User: The target is isochorismatase domain-containing protein 1 from Rhabditida, possibly a single domain of it: MAAARFLRLLPSDSALLVCDLQEKFRNHIQYFPQIVEVTRRLIEAAKLLDMKIIATEQNPKGLGHTVAELELQRHQIPVFTKTKFSMCARSFVKNLVMASNL

The starting design is a 75-residue minibinder: SNPTVIIVNDGAPVDALELLLEATEDEDLKEKLRKLYEEAEKIYTEEERKTFRIWEEDGGRWIYAGGVLIYRKLN

The two are predicted to dock like this:
Amino acid sequence: MAAARFLRLLPSDSALLVCDLQEKFRNHIQYFPQIVEVTRRLIEAAKLLDMKIIATEQNPKGLGHTVAELELQRHQIPVFTKTKFSMCARSFVKNLVMASNL
Amino acid sequence: SNPTVIIVNDGAPVDALELLLEATEDEDLKEKLRKLYEEAEKIYTEEERKTFRIWEEDGGRWIYAGGVLIYRKLN
């Protein structure tokens, strides 16, 4: 637990990125159901704090969309499509946040 | 041709939720977040949670937590 204890967040200056939690990964990621369940709660917390939330999807035609349990549409969370795995890199996310007016 | 499966290490979303809870000062909101954190904490064993990594990049501007990226805008 040591790594988490030195981090401080300021929710008003933070955004939550839900990255590539897509249907085709359910059976290929260890602990995927648990990750989804905790992420659902993290989204609820971010909503309570009025934090910006965005999501990304890798090749959704091939990999499916973000798992329905996260209810991205109901939460009005914008979804941005990626075609390359490396596009989760810092520069892509930074540009996406700036371009989306978040 | 398809993709490297992104392994989202389990527990970093729990650590992120704990950080949000610690950062919240409004007592009514804090109680709601505490309930969310307590539910989330039960999902993983202590050993599973220890395998999680949270790390900072670019002077603390980017925080990666179990495949869920928390962007922190520095003033």
């Amino acid at each position: 637990m040591a790594a988490a204890r030195f981090l401080r967040l300021l929710p008003s200056d933070s955004a939550l990125l839900v990255c590539d939690l897509q249907e085709k990964f359910r059976n290929h990621i260890q602990y995927f159901p648990q990750i989804v369940e905790v992420t659902r709660r993290l989204i609820e917390a971010a909503k309570l704090l009025d934090m910006k939330i965005i999501a990304t999807e890798q090749n959704p035609k091939g990999l499916g969309h973000t798992v329905a349990e996260l209810e991205l549409q109901r939460h009005q969370i914008p979804v941005f499509t990626k075609t390359k795995f490396s596009m989760c890199a810092r520069s892509f996310v930074k540009n996406l946040v700036m371009a989306s007016n978040l | 041709s398809n993709p490297t499966v992104i392994i989202v290490n389990d527990g970093a979303p729990v650590d992120a939720l704990e950080l949000l809870l610690e950062a919240t000062e409004d007592e009514d909101l804090k109680e709601k977040l505490r309930k969310l954190y307590e539910e989330a904490e039960k999902i993983y064993t202590e050993e599973e949670r220890k395998t999680f990594r949270i790390w900072e990049e670019d002077g603390g501007r980017w925080i990666y937590a179990g495949g869920v990226l928390i962007y922190r805008k520095l003033n």

Where does it sit?

Advisor: Two binder helices lie against the target helix running from Q34 to L49. Other parts reach the target's loop around L9, its strand around L16 and its helix carrying R90 and V93. All structures and outcomes here come from prediction, so real binding may differ. Each edit is made on the best design so far, called the reference.

User: Binder I43, in the second helix, rests against target Q34, E37 and V38. Any binding penalty from I43G?

Advisor: Yes, a large predicted penalty, and no reliable pose emerges. Glycine probably leaves V38 uncovered and loosens the helix too.

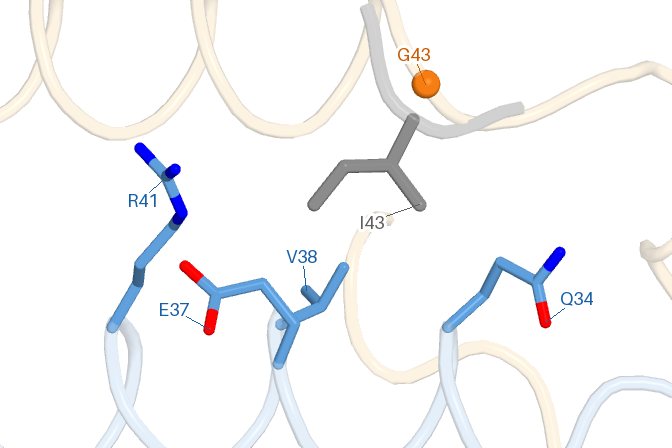
I43G beside target Q34, E37, V38 and R41, with the old side chain gray, the new one orange and target residues blue. Only one of the repeated predictions is pictured each time, with dashes for its possible hydrogen bonds; the text goes by what most predictions agree on, which may be fewer bonds.

User: After I43K, which replaces that same isoleucine, how well does the binder bind?

Advisor: Probably far less well, again without a trustworthy pose. Lysine could in principle pair with target E37, but both edits suggest this spot needs nonpolar bulk. The starting design remains the reference.

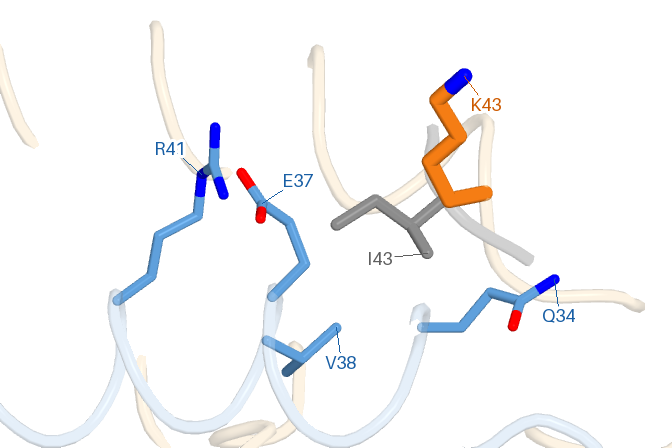
I43K laid onto the earlier design's pose, with target Q34, E37, V38 and R41.

User: Binder L33, in the same helix, touches target L48 and L49. Would you keep L33I or drop it?

Advisor: Keep it; predicted binding improves, making this the reference. I33 meets A45 and L49, and the pose shifts: binder P3 reaches target V97 and L102, and binder T4 pairs its backbone with target D13. The different branching may let the whole binder settle better.

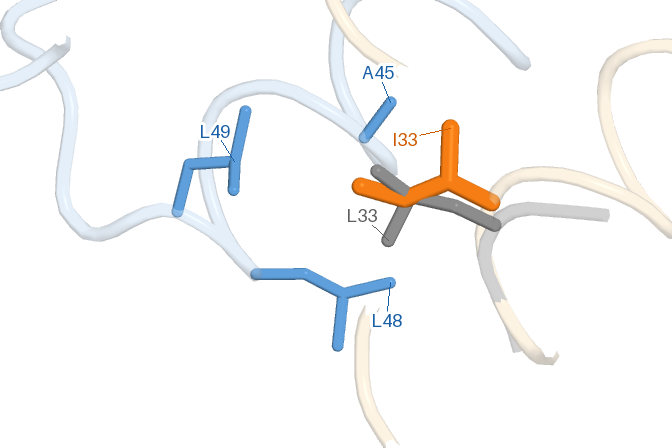
L33I with target A45, L48 and L49.

User: Binder E22, in the first helix, has a backbone hydrogen bond with target R8. What would you expect E22Y to do to binding?

Advisor: Probably nothing much, so the reference stays. Y22 only grazes R8, and a shifted pose costs binder P3 and T4 some contacts. The ring seems to find nothing to settle against.

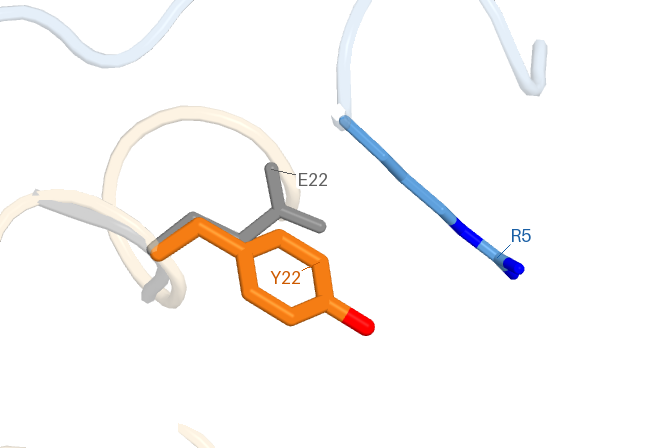
E22Y with target R5.

User: Binder V68, in a loop, has no consistent target contact in the reference. Any penalty from V68K?

Advisor: None; it's a large predicted bonus, and becomes the reference. K68 has no consistent contact either. Binder A12 gains target I35 and V38, while binder P13 leaves V38 and binder L20 leaves L42 and A46. The effect looks indirect, and these contacts don't explain its size.

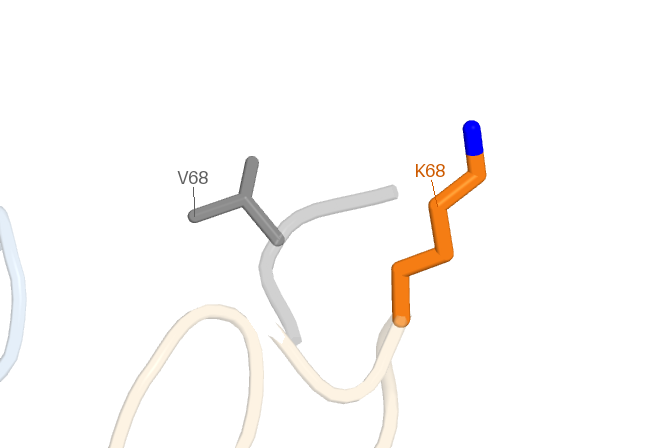
V68K, with the old binder laid onto the new pose and no target residue near enough to draw.

User: Binder V14, early in the first helix, just brushes target V38. How is binding after V14P?

Advisor: Probably better, and this is the new reference. P14 still only brushes V38, but binder A40 now meets V38, binder Y44 meets target Y31, and binder E48 hydrogen-bonds to Y31. Proline often suits the start of a helix and may steady this one.

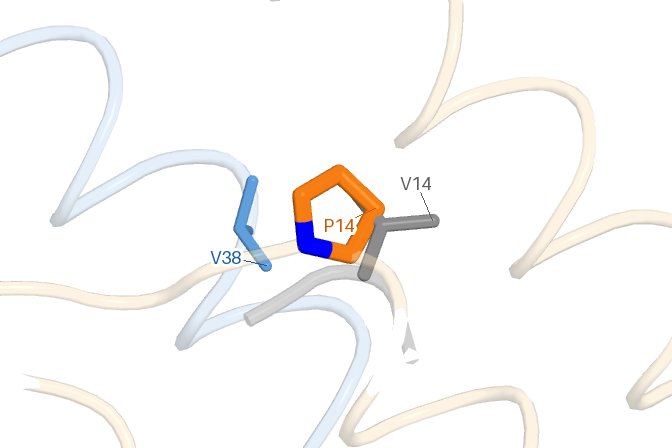
V14P with target V38.

User: Binder E48, in the third helix, lies against target Y31 and makes that hydrogen bond. Keep E48F or drop it?

Advisor: Drop it; predicted binding suffers badly. F48 touches Y31 but cannot make the hydrogen bond, and binder Y44 and F52 both lose Y31. A polar partner seems to hold this cluster together better than another ring.

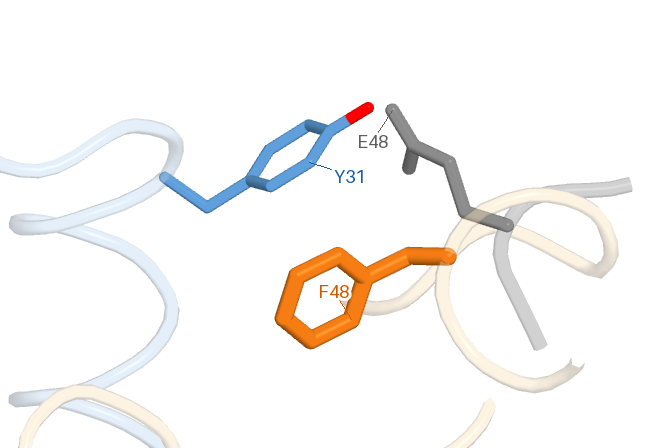
E48F with target Y31.

User: Binder A12, in a loop, nestles against target I35 and V38. What should A12G do to binding?

Advisor: Probably weaken it greatly. The pose moves, and G12 only skims I35, V38, T39 and L42. Binder V8 loses T39, and the E48 bond to Y31 goes. Alanine's methyl likely fills a small hollow and restrains the loop.

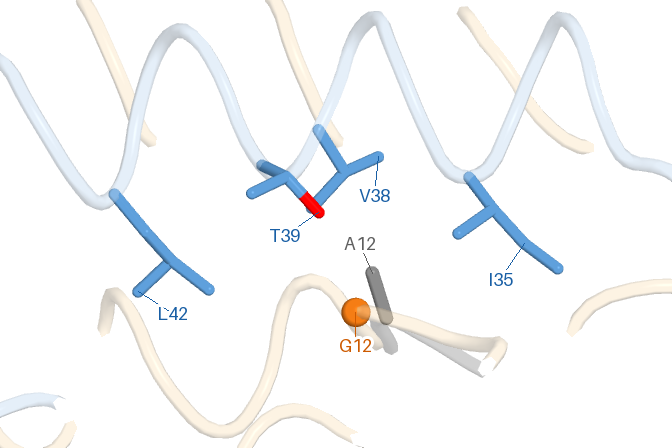
A12G with target I35, V38, T39 and L42.

User: Binder Y44, just past the second helix, contacts target Y31, Q34 and V38. Is there a penalty for Y44L?

Advisor: Yes, a heavy one is predicted. L44 keeps Q34 and V38 but misses Y31, which also loses binder F52 and the E48 hydrogen bond. Tyrosine's longer reach apparently supports that whole cluster.

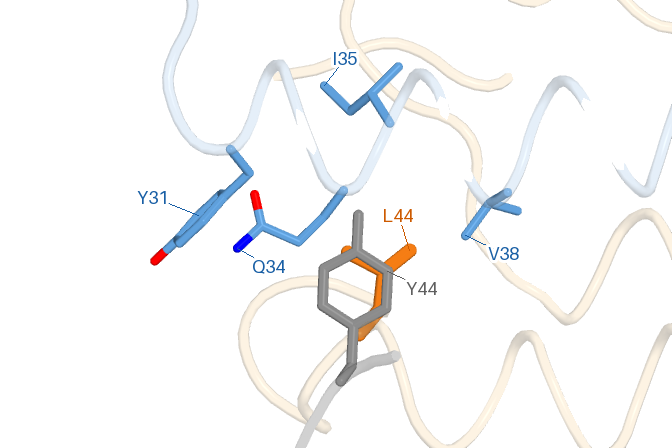
Y44L with target Y31, Q34, I35 and V38.

User: Binder A40, in the second helix, sits against target V38. After A40H, how well does it bind?

Advisor: Probably much less well. H40 loses V38 and hardly reaches R41, while binder E39 stops packing against R41 and the E48 bond to Y31 disappears. The helices likely lie too close here for a ring.

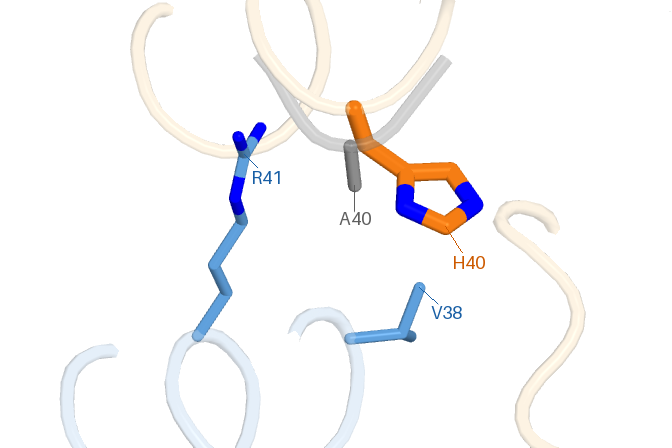
A40H with target V38 and R41.

User: Binder L17, in the first helix, leans on target R41 and L42. Would you keep L17I?

Advisor: Drop it; modelled binding falls. I17 touches the same pair and binder L20 gains L42 and A46, but E48 loses its bond to Y31. Branching nearer the backbone may nudge the binder, though the local contacts show no clear cause.

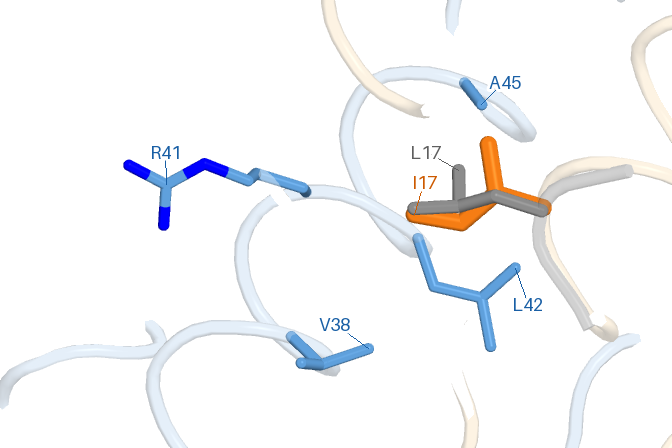
L17I with target V38, R41, L42 and A45.

User: Binder E39, in the second helix, lies along target R41 and forms a salt bridge with it. What do you expect from E39R?

Advisor: Probably far weaker binding. R39 has a backbone hydrogen bond with R41, but two positive charges now sit close together. Binder A40 and Y44 both leave V38. Swapping attraction for repulsion likely outweighs the new hydrogen bonds.

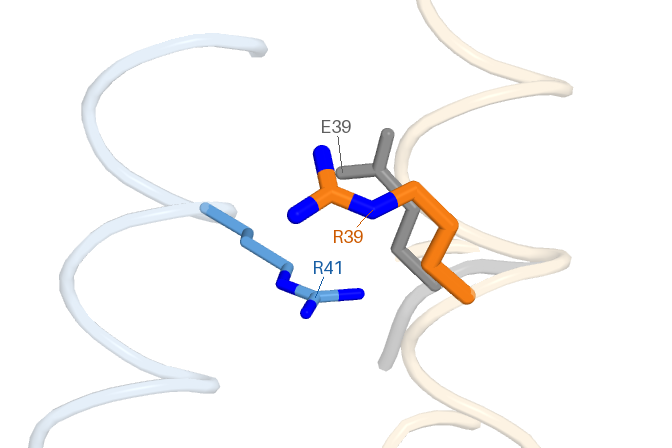
E39R with target R41.

User: Back to binder E22 and its backbone hydrogen bond with target R8. Any penalty from E22R?

Advisor: None is predicted, and no bonus either, so the reference stands. R22 makes only glancing contact with target A4 and L7. With tyrosine also neutral, this side chain seems to matter little.

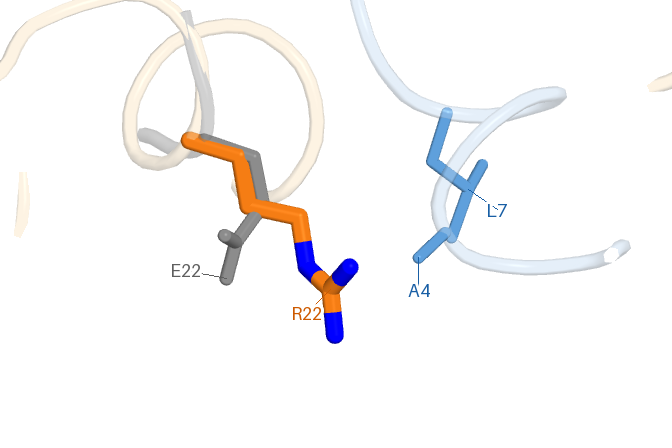
E22R with target A4 and L7.

User: Binder K32, in the second helix, touches target L48. How does binding compare after K32R?

Advisor: Probably about the same, and the reference is unchanged. R32 still touches L48, presumably because either long side chain can lie across it. A new hydrogen bond from binder Y64 to target R90 brings no evident gain.

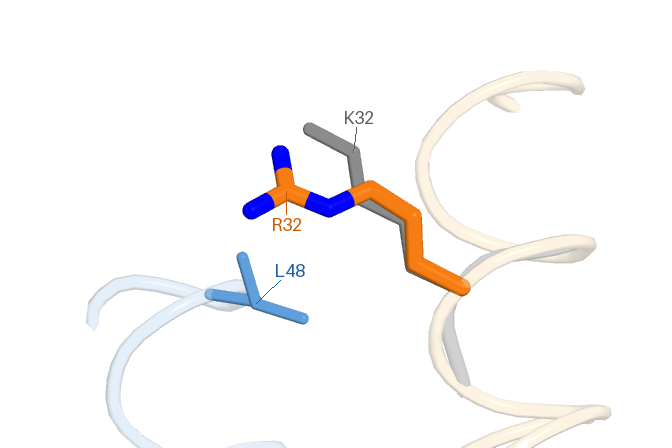
K32R with target L48.

User: Binder L20, in the first helix, sits among target L9, A45, L49 and M51. Is L20W one to keep or drop?

Advisor: Drop it; predicted binding is much poorer. W20 keeps those contacts and adds P11, L42 and A46, but its binder neighbors pay: A16 loses L42, L17 loses R41 and A23 loses L9. Tryptophan probably overfills the pocket and props the helix away.

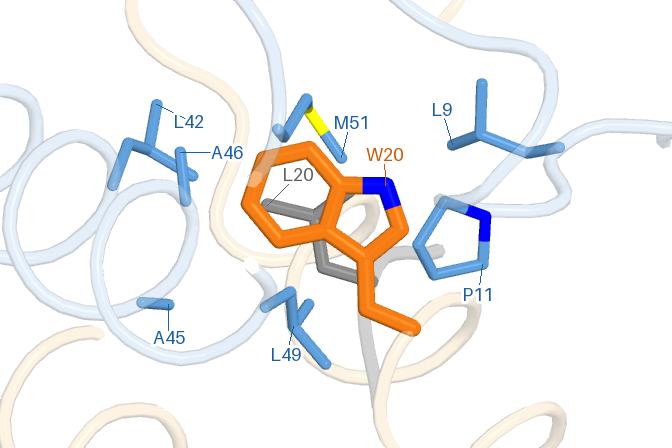
L20W with target L9, P11, L42, A45, A46, L49 and M51.

User: Binder P3, in the opening loop, rests on target V97 and M98. What would P3V do to binding, if anything?

Advisor: Probably nothing, so it isn't carried forward. V3 keeps V97 and trades M98 for S14. Either small nonpolar side chain seems adequate at this edge.

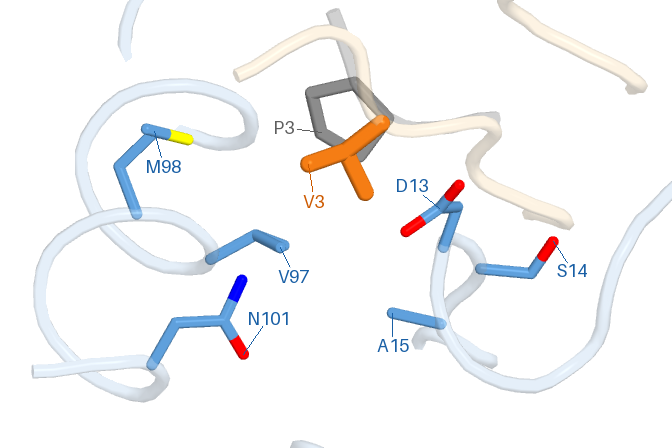
P3V with target D13, S14, A15, V97, M98 and N101.

User: Return to binder A12, against target I35 and V38. Does A12D carry a penalty?

Advisor: Yes, a large predicted one. D12 loses I35 and scarcely touches V38. Binder A40 also loses V38, and Y31 loses both binder Y44 and the E48 hydrogen bond. A charge likely fits this greasy spot poorly; taken with the glycine design, it seems to want something small and nonpolar.

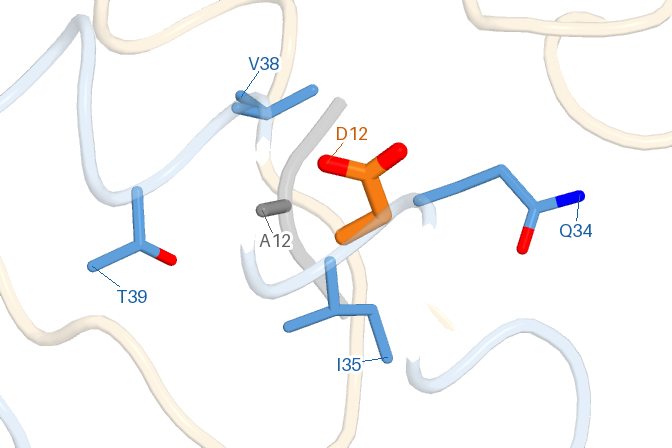
A12D with target Q34, I35, V38 and T39.

User: Binder L36, in the second helix, lies against target R41, E44 and A45. After L36F, how well does it bind?

Advisor: Probably far worse. There is no dependable pose, so new contacts can't be read. The rigid ring may be too large to fit between the helices.

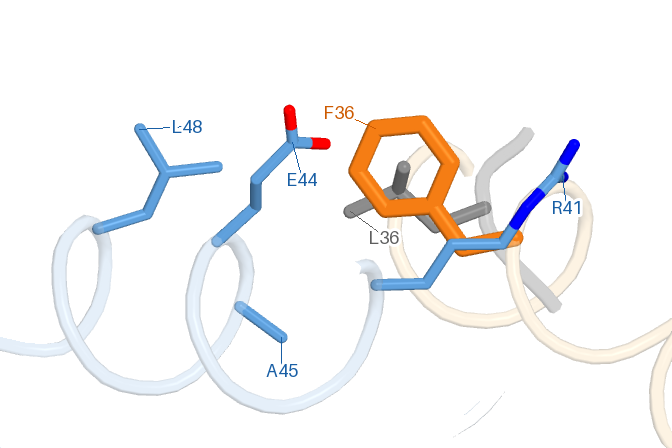
L36F with target R41, E44, A45 and L48.

User: Which design is best overall?

Advisor: The one carrying L33I, V68K and V14P: SNPTVIIVNDGAPPDALELLLEATEDEDLKEKIRKLYEEAEKIYTEEERKTFRIWEEDGGRWIYAGGKLIYRKLN

It is predicted to bind far better than the start, with a confidently modelled interface. Its first strand pairs with the target's backbone at D13, A15, L17 and C19, whereas the start made such bonds through binder L69, Y71 and K73.

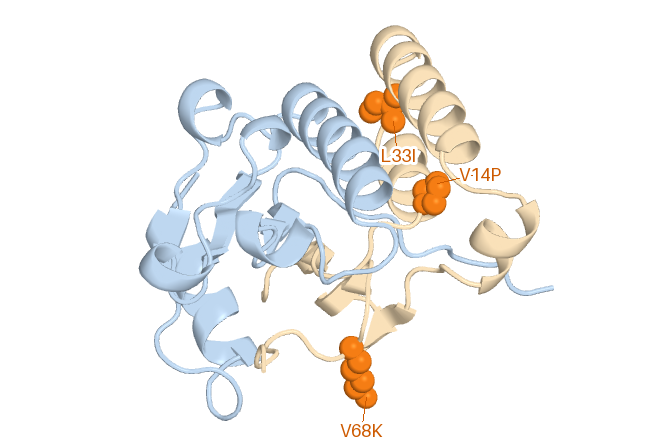
The final complex, target pale blue and binder pale orange, with side chains that differ from the start as orange spheres.

User: So what does this target want from a binder?

Advisor: The predictions favor closely fitted nonpolar side chains along the target's Q34 to L49 helix. On the binder, that means alanine at 12 and 40 and isoleucine at 43 around target V38, leucine at 17, 20 and 36, and isoleucine at 33 against target A45 and L49.

They also favor binder E39 opposite target R41, and binder Y44 and E48 around target Y31; the hydrogen bond to Y31 vanishes in many of the poorer designs. Binder P14 and K68 appear to help indirectly, while positions 3, 22 and 32 tolerate the replacements tried.

The predictions argue against rings at binder 20, 36 and 40, glycine or charge at 12 and 43, a positive charge facing target R41, and nonpolar replacements that disturb the cluster around target Y31.